# Mutations at the interface of a minibinder and a TetR-family regulator

The binder covers a mostly helical surface on a TetR-family transcriptional regulator from Actinomycetes. This surface runs from a pair of phenylalanines, through a short loop, to a helix on which alanines alternate with charged side chains. The binder itself is a 65-residue miniprotein. All structures and outcomes described here are computed predictions, untested by experiment.

Target sequence: MAQILDAAAEVLAEQGYESTTTNAVAARAGVSPSTVYQFFANKESIAEALVARYLAALRAAYEEAFPPELAHLPLAELVDRMVDPILRLHLTHPGLRPLFARTDMPERLLASTQPLHQAVRERVDSVFAARAPELPADRRRRCTEVSVQLFRGLLPLVQAAEGADRLAFIDELKDVLRRYLMPVVGNPARD

Starting binder: MSDFLKNYNFENIKKNAKEFDDETAIAFAYIAKLAYSSGDEKGKELYQELQDELRKRGLSFSDYF

Structure prediction before any mutation:
Amino acid sequence: MAQILDAAAEVLAEQGYESTTTNAVAARAGVSPSTVYQFFANKESIAEALVARYLAALRAAYEEAFPPELAHLPLAELVDRMVDPILRLHLTHPGLRPLFARTDMPERLLASTQPLHQAVRERVDSVFAARAPELPADRRRRCTEVSVQLFRGLLPLVQAAEGADRLAFIDELKDVLRRYLMPVVGNPARD
Amino acid sequence: MSDFLKNYNFENIKKNAKEFDDETAIAFAYIAKLAYSSGDEKGKELYQELQDELRKRGLSFSDYF
């Protein structure tokens, strides 16, 4: 089973969702197509299981509840703690992004990705609430969404880059977030 | 109505539960919970068995989902 899902992640990363087939997954895994069909009826169910596995990996990375001291960290260190687990997930799971590239994805598979997106939003919002408890809730929610969208918009630059260029784009992504966040949640003591 | 029985073979997943790595076991527990929430009794059975398997490993499904 892990062998089938690992192979699916590799094929997806190499070929994208539309070009992935159960036969290609079986061939990569070194098993017969009938072995794949013992667990999964189609590539949609394989991709759905991959989404669930990525969500579990994300939640494992955040399993250490953000301890209260995160609300008091210097902003640069806070941004590192919030960004690095999600960034690591995307860099160590290259099939994740092609899975969500979007003209060919069935609505059921798209809907299955919502818990992943929601988990990130909930974590960001809770950190902002702890750090700036007097910030009005509507503004906090908007700042959460902007932060999530800034990360998502810049992530492809990081993924496309290699070596020293990748490190430089990671620094730029974090710098954009720090500059946006400084006047909103940058210094809890200033209130 | 749930289509989960048509998309997955829950009996084969159950048979292989001990061989799954932790992330895979958690992923199938989540899928079984979705099936259970849609009224699928085989999904309920699998969810309970995967929760028990995770507990034997010192894990709790609720820590992830």

At the start, binder residues Asn7, Tyr8, Asn9 and Asn12 hydrogen-bond to the target between Gln38 and Glu48. The binder's third helix lies across target Ala49, Ala52, Arg53 and Ala56, and its last two residues reach target Leu55 to Ala60. Each round mutates the incumbent, the best design so far, and its mutations are carried forward only if the variant replaces it.

Round 1. Should the binder carry F28V and F65W, its predicted affinity falls sharply. In the incumbent, Phe28 of the third helix rests against target Met1 and Phe40, and the terminal Phe65 against target Leu55 and Ala56. The variant cannot be placed reliably on the target. Valine may underfill one site or tryptophan crowd the other.

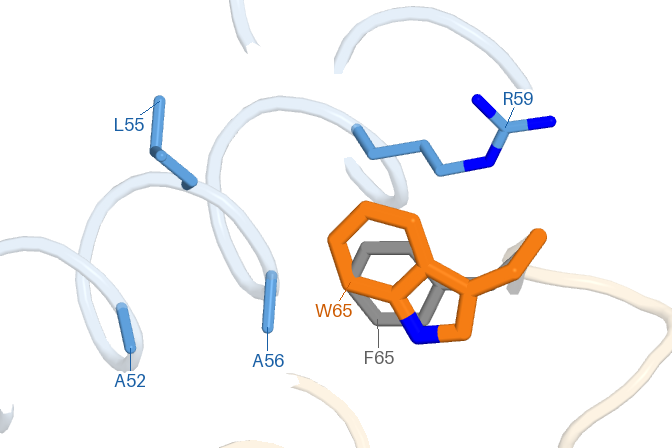
F65W is shown with target Ala52, Leu55, Ala56 and Arg59, with the old side chain in gray, the new one in orange and target residues in blue. Throughout, dashed lines are the polar contacts of just the one model drawn; the text follows the consensus of the predictions, so the two can differ.

Round 2. Bearing E23N and Y64L, the binder is predicted to bind far less strongly. Binder Glu23, in the third helix, lies against target Arg53, while binder Tyr64 covers target Ala60 and hydrogen-bonds through its backbone to target Arg59. Both replacements shorten the side chain, but without a dependable model of the complex, the cause remains open.

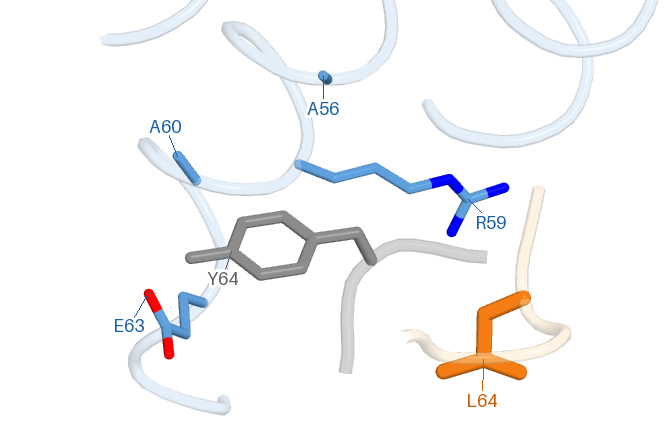
Y64L is overlaid on the earlier design's pose, beside target Ala56, Arg59, Ala60 and Glu63.

Round 3. The Y8D/F20L mutant is expected to bind far less avidly than the incumbent. Binder Tyr8, in a loop, contacts target Phe40 and hydrogen-bonds to target Glu48 and the Ser45 backbone; binder Phe20, also in a loop, touches target Met1. No clear binding mode emerges. Aspartate plausibly loses the ring's packing and is repelled by Glu48, though the leucine may also contribute.

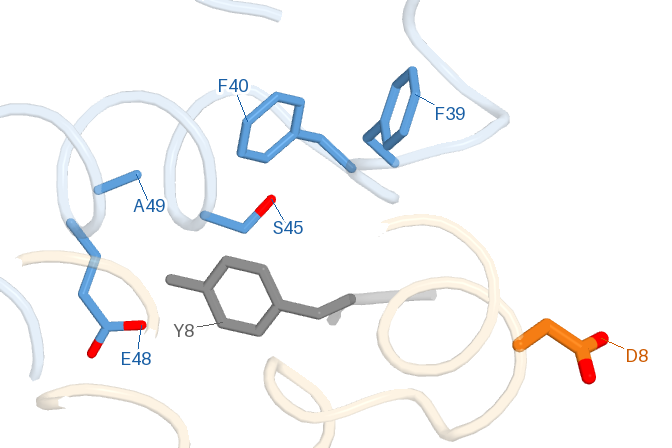
Y8D is overlaid on the earlier design's pose, among target Phe39, Phe40, Ser45 and Glu48.

Round 4. Should the binder carry N12S and F65I, its computed affinity drops steeply. Asn12, in the binder's second helix, bonds to the backbone of target Gln38 and leans on target Phe39. The variant's placement is uncertain. Serine may be too short for that bond, and isoleucine may cover target Leu55 and Ala56 less well than a flat ring.

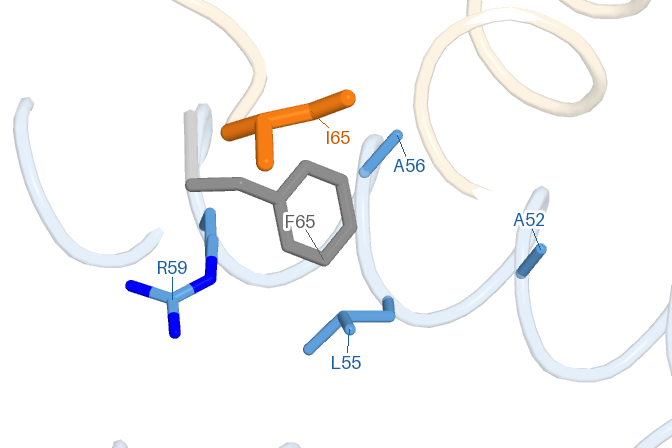
F65I is shown with target Ala52, Leu55, Ala56 and Arg59.

Round 5. Bearing E23I and F28G, the binder is predicted to bind much more weakly, and its position on the target is unresolved. Isoleucine replaces the glutamate beside target Arg53. Glycine removes the ring that meets target Met1 and Phe40 and tends to destabilize helices, making it a plausible but unproven cause.

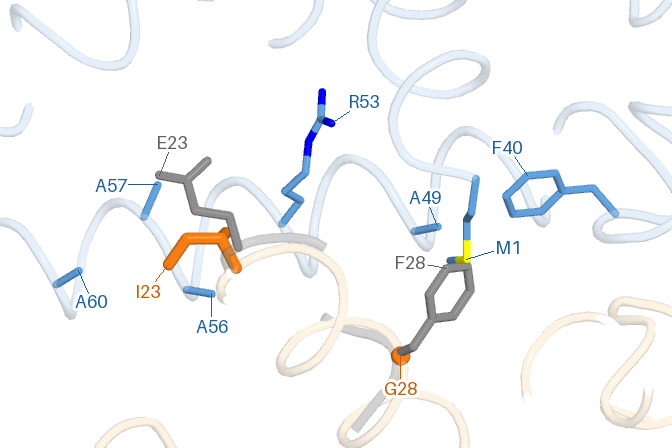
E23I and F28G are shown with target Met1, Phe40, Arg53, Ala56 and Ala57.

Round 6. The I26L/A27Q mutant is expected to bind much less avidly than the incumbent. On the binder's third helix, Ile26 meets target Ala56, and Ala27 sits against target Ala52 and Arg53. The variant has no trustworthy pose. Alanine lets helices approach closely, so glutamine may hold them apart, while leucine alters the shape of the neighboring contact.

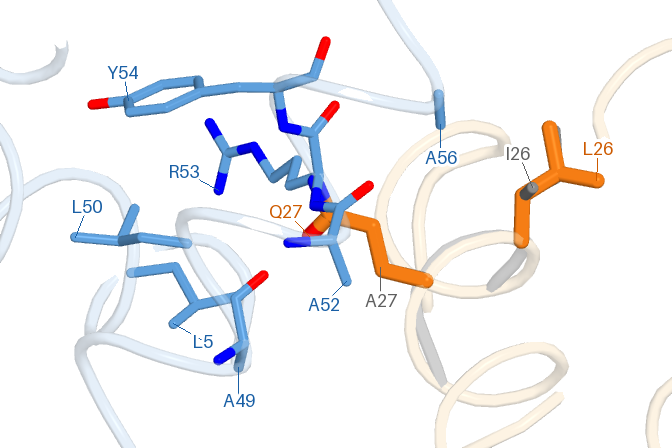
A27Q and I26L are overlaid on the earlier design's pose, near target Ala49, Ala52, Arg53 and Ala56.

Round 7. Should the binder carry D3R and F61L, its predicted affinity rises, and this variant becomes the incumbent. Asp3, in the binder's first helix, has no lasting target contact, whereas Arg3 forms a salt bridge with target Glu48 and lies against target Arg108 despite their like charges. Binder loop position 61 makes no steady contact with either side chain, although nearby Phe65 gains one with target Ala52. The salt bridge is the most direct explanation, but an indirect effect of Leu61 is possible.

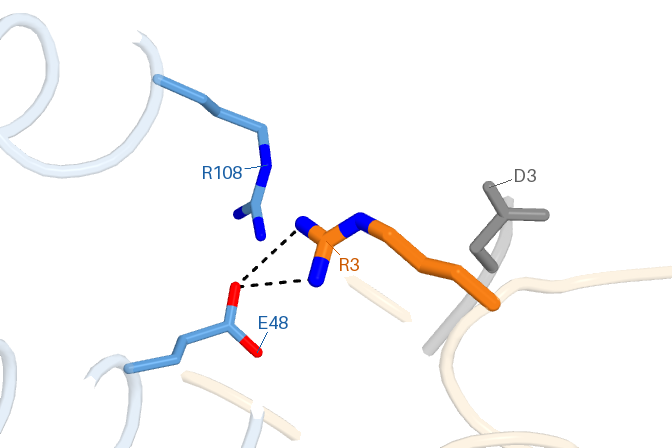
D3R is shown with target Glu48 and Arg108.

Round 8. Bearing R3S and N16H, the binder is predicted to bind far less strongly. Binder Ser3 loses the contacts with target Glu48 and Arg108, while His16, in the second helix, touches target Phe39 as the asparagine does. This points toward the missing arginine without excluding a cost from histidine.

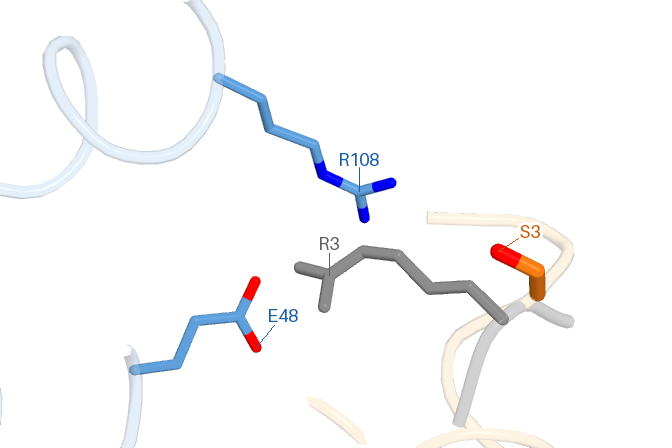
R3S is shown with target Glu48 and Arg108.

Round 9. The R3S/N12I mutant is expected to bind far less avidly than the incumbent. Its interface cannot be modelled with confidence. Serine cannot form a salt bridge with target Glu48, and the isoleucine side chain cannot hydrogen-bond to the backbone of target Gln38, so both changes may remove polar anchors.

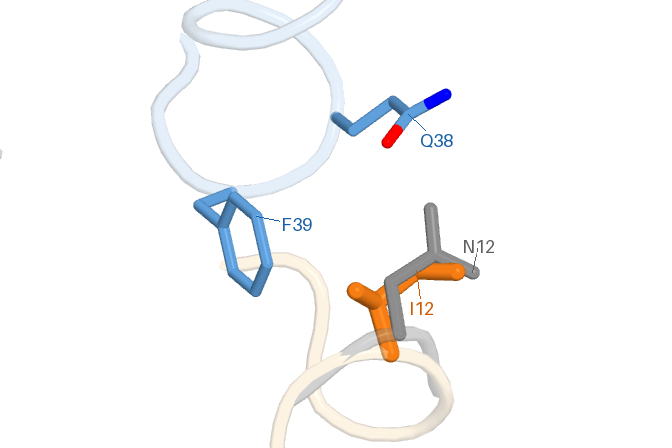
N12I is shown with target Gln38 and Phe39.

Round 10. Should the binder carry Y8Q and F20Y, its computed affinity falls sharply, and no reliable pose remains. Glutamine can hydrogen-bond but lacks the ring that binder Tyr8 lays against target Phe40, Ser45 and Glu48. Binder Tyr20 adds a hydroxyl to the ring that meets target Met1. Either change could disturb the packing.

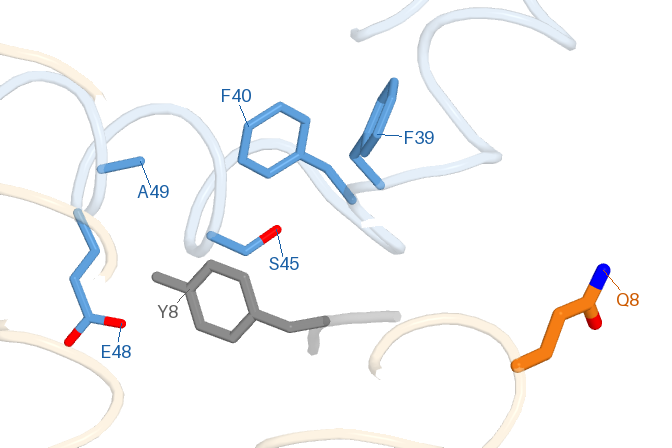
Y8Q is overlaid on the earlier design's pose, among target Phe39, Phe40, Ser45 and Glu48.

Round 11. Bearing D21E and A27F, the binder is predicted to bind much more weakly. The incumbent's loop residue Asp21 forms a salt bridge with target Arg53, and glutamate preserves that charge. Phenylalanine, however, adds considerable bulk where binder Ala27 meets target Ala52 and Arg53. Crowding would agree with round 6, although the pose is too uncertain to confirm it.

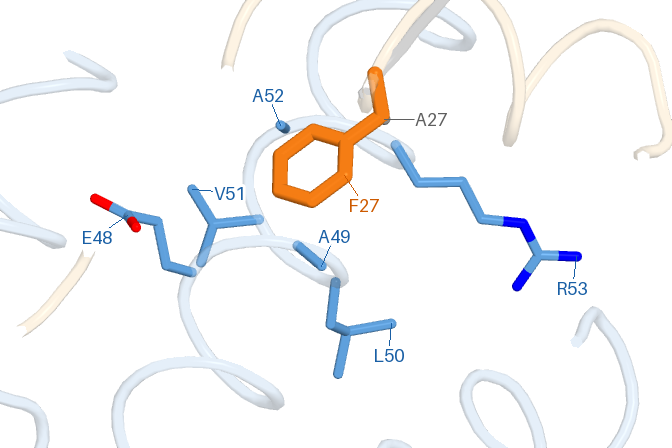
A27F is overlaid on the earlier design's pose, beside target Glu48 through Arg53.

Round 12. The N7M/Y36A mutant is expected to bind more avidly than the incumbent, and replaces it. Met7, in the binder's first helix, gives up asparagine's hydrogen bond to target Asn42 but keeps the backbone bonds to target Ala41 and Ser45. Its long, flexible side chain settles against target Glu44 and Ser45, and binder Ile31 gains contact with target Glu48. The added packing may outweigh the lost bond. Position 36, in the binder's third helix, has no steady target contact before or after, so the contacts reveal nothing of its share.

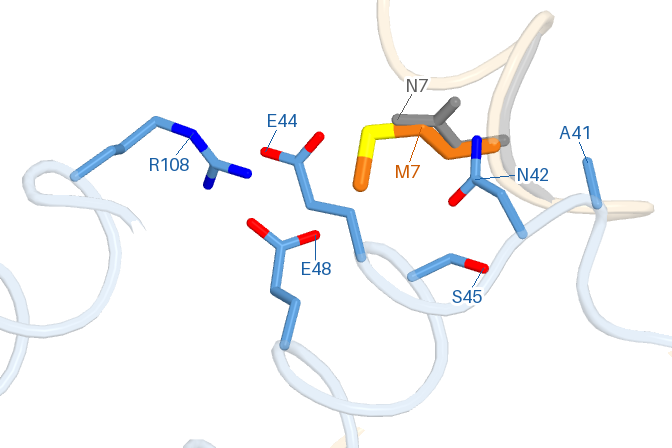
N7M is shown with target Ala41, Asn42, Glu44 and Ser45.

Round 13. Should the binder carry R3K and D21E, its predicted affinity drops steeply. Binder Lys3 stays near the positive charge of target Arg108 but loses both the packing there and the salt bridge to target Glu48. Binder Glu21 pairs with target Arg53, which Asp21 only grazes in this incumbent. Elsewhere, binder Ile13 and Ile31 part from target Phe39 and Glu48, respectively. Charge alone seems insufficient at binder position 3, where arginine's reach and flat guanidinium group may matter.

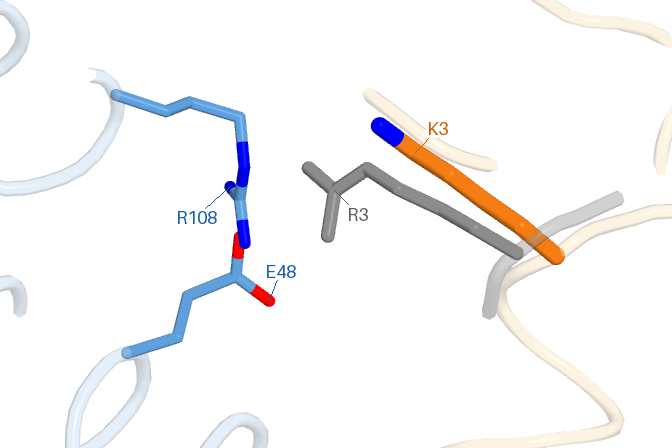
R3K is shown with target Glu48 and Arg108.

Round 14. Bearing K6R and E23L, the binder is predicted to bind more strongly, and both mutations are carried forward. Binder position 6, in the first helix, only brushes target Ala41 and Asn42 either way. Binder Leu23 exchanges glutamate's contact with target Arg53 for target Ala56 and Ala57, whose methyl groups suit a nonpolar partner. Arg53 now forms a salt bridge with binder Asp21 and a hydrogen bond with binder Thr24. This sorting of polar and nonpolar partners may explain the gain, although neither mutation is tested alone.

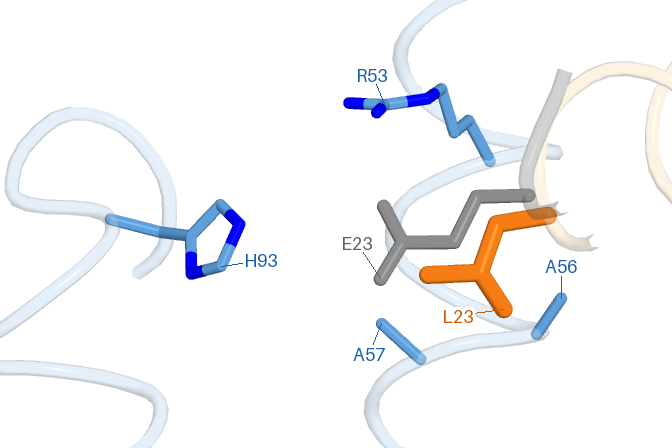
E23L is shown with target Arg53, Ala56, Ala57 and His93.

Round 15. The M7V/L23F mutant is expected to bind less avidly than the incumbent. Binder Val7 keeps the backbone bond to target Ala41 but loses the contact with target Glu44 and the hydrogen bond to Ser45. Binder Phe23 spreads over target Arg53, Ala56, Ala57 and Ala60, and binder Tyr64 gains contact with target Arg59. However, binder Arg3, Ile13 and Ile31 lose packing against target Arg108, Phe39 and Glu48, respectively. Wider coverage at one end apparently fails to offset loosening at the other.

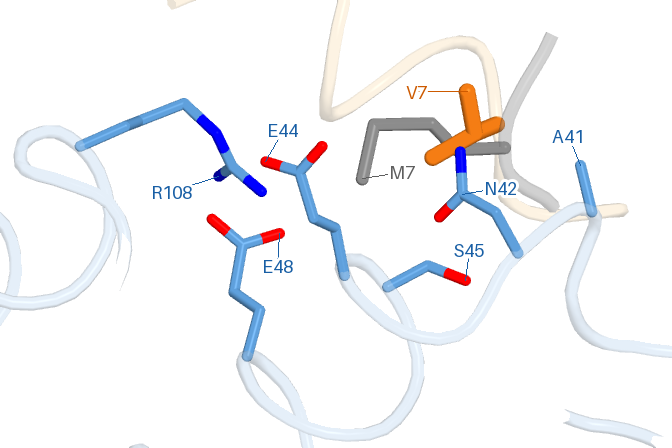
M7V is shown with target Ala41, Asn42, Glu44 and Ser45.

Round 16. Should the binder carry F20W and I31R, its computed affinity falls sharply. Binder Trp20 keeps the contact with target Met1 and adds Phe39, and binder Asn9 gains a bond to the target Gln38 backbone. In the third helix, binder Ile31 rests on target Glu48 and Ala49; Arg31 instead forms a salt bridge with Glu48, touches target Ala52 and approaches the like charge of target Arg108. Binder Tyr8 loses its hold on Glu48, and binder Ile13 leaves Phe39. The larger side chains may be displacing established partners.

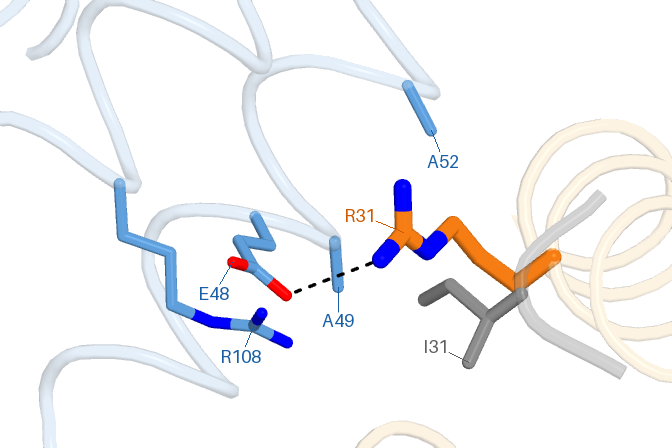
I31R is shown with target Glu48, Ala49, Ala52 and Arg108.

Round 17. Bearing R3S and F65V, the binder is predicted to bind far less strongly. Binder Ser3 loses the bridge to target Glu48 and scarcely reaches target Arg108, while binder Val65 keeps none of phenylalanine's contacts with target Ala52, Leu55 and Ala56. Binder Asp21 and Thr24 also release target Arg53, and Thr24 leaves target Met1. The damage thus appears to extend across the interface.

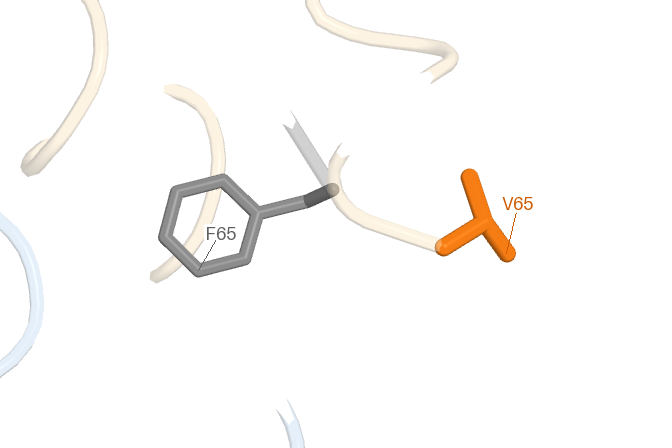
F65V is shown with the old binder overlaid on the new pose and no target residue near enough to draw.

Round 18. The R3N/L23Q mutant is expected to bind much less avidly than the incumbent, and has no well-defined pose. Asparagine lacks the length and charge to replace arginine at target Glu48, and glutamine brings a polar amide to the site facing target Ala56 and Ala57. Both may contribute.

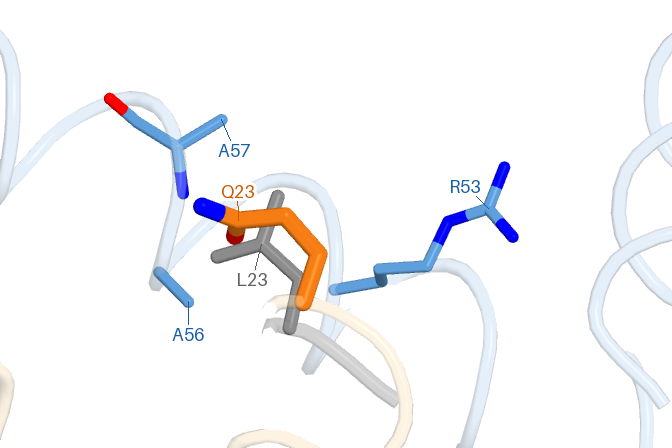
L23Q is shown with target Arg53, Ala56 and Ala57.

The best design overall comes from round 14 and carries D3R, K6R, N7M, E23L, Y36A and F61L. It is predicted to bind far better than the starting design, and its interface is modelled with confidence.

Final binder: MSRFLRMYNFENIKKNAKEFDDLTAIAFAYIAKLAASSGDEKGKELYQELQDELRKRGLSLSDYF

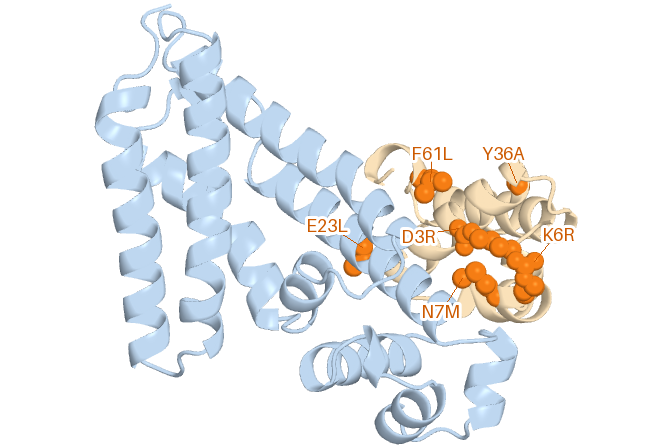
The final complex is shown with the target in pale blue, the binder in pale orange and the side chains that differ from the start as orange spheres.

Around the target's loop and Glu48, the predictions favor a binder with arginine at position 3, a long, flexible nonpolar side chain at 7 and tyrosine at 8. Binder Asn9, Asn12, Ile13 and Asn16 complete this region by surrounding target Phe39. Along the target's alanine-rich helix, they favor nonpolar packing from binder Leu23, Ile26 and Ile31, a small residue at 27, and polar partners for target Arg53 at binder positions 21 and 24. Aromatic rings at binder positions 20 and 28 cover target Met1, and those at 64 and 65 cover the helix between target Ala52 and Ala60.

The predictions disfavor replacing binder Arg3, even with lysine, as well as shrinking the interface aromatics, enlarging Ala27 or placing a competing positive charge at 31. Because every mutation is made alongside another, these preferences are inferences from pairs.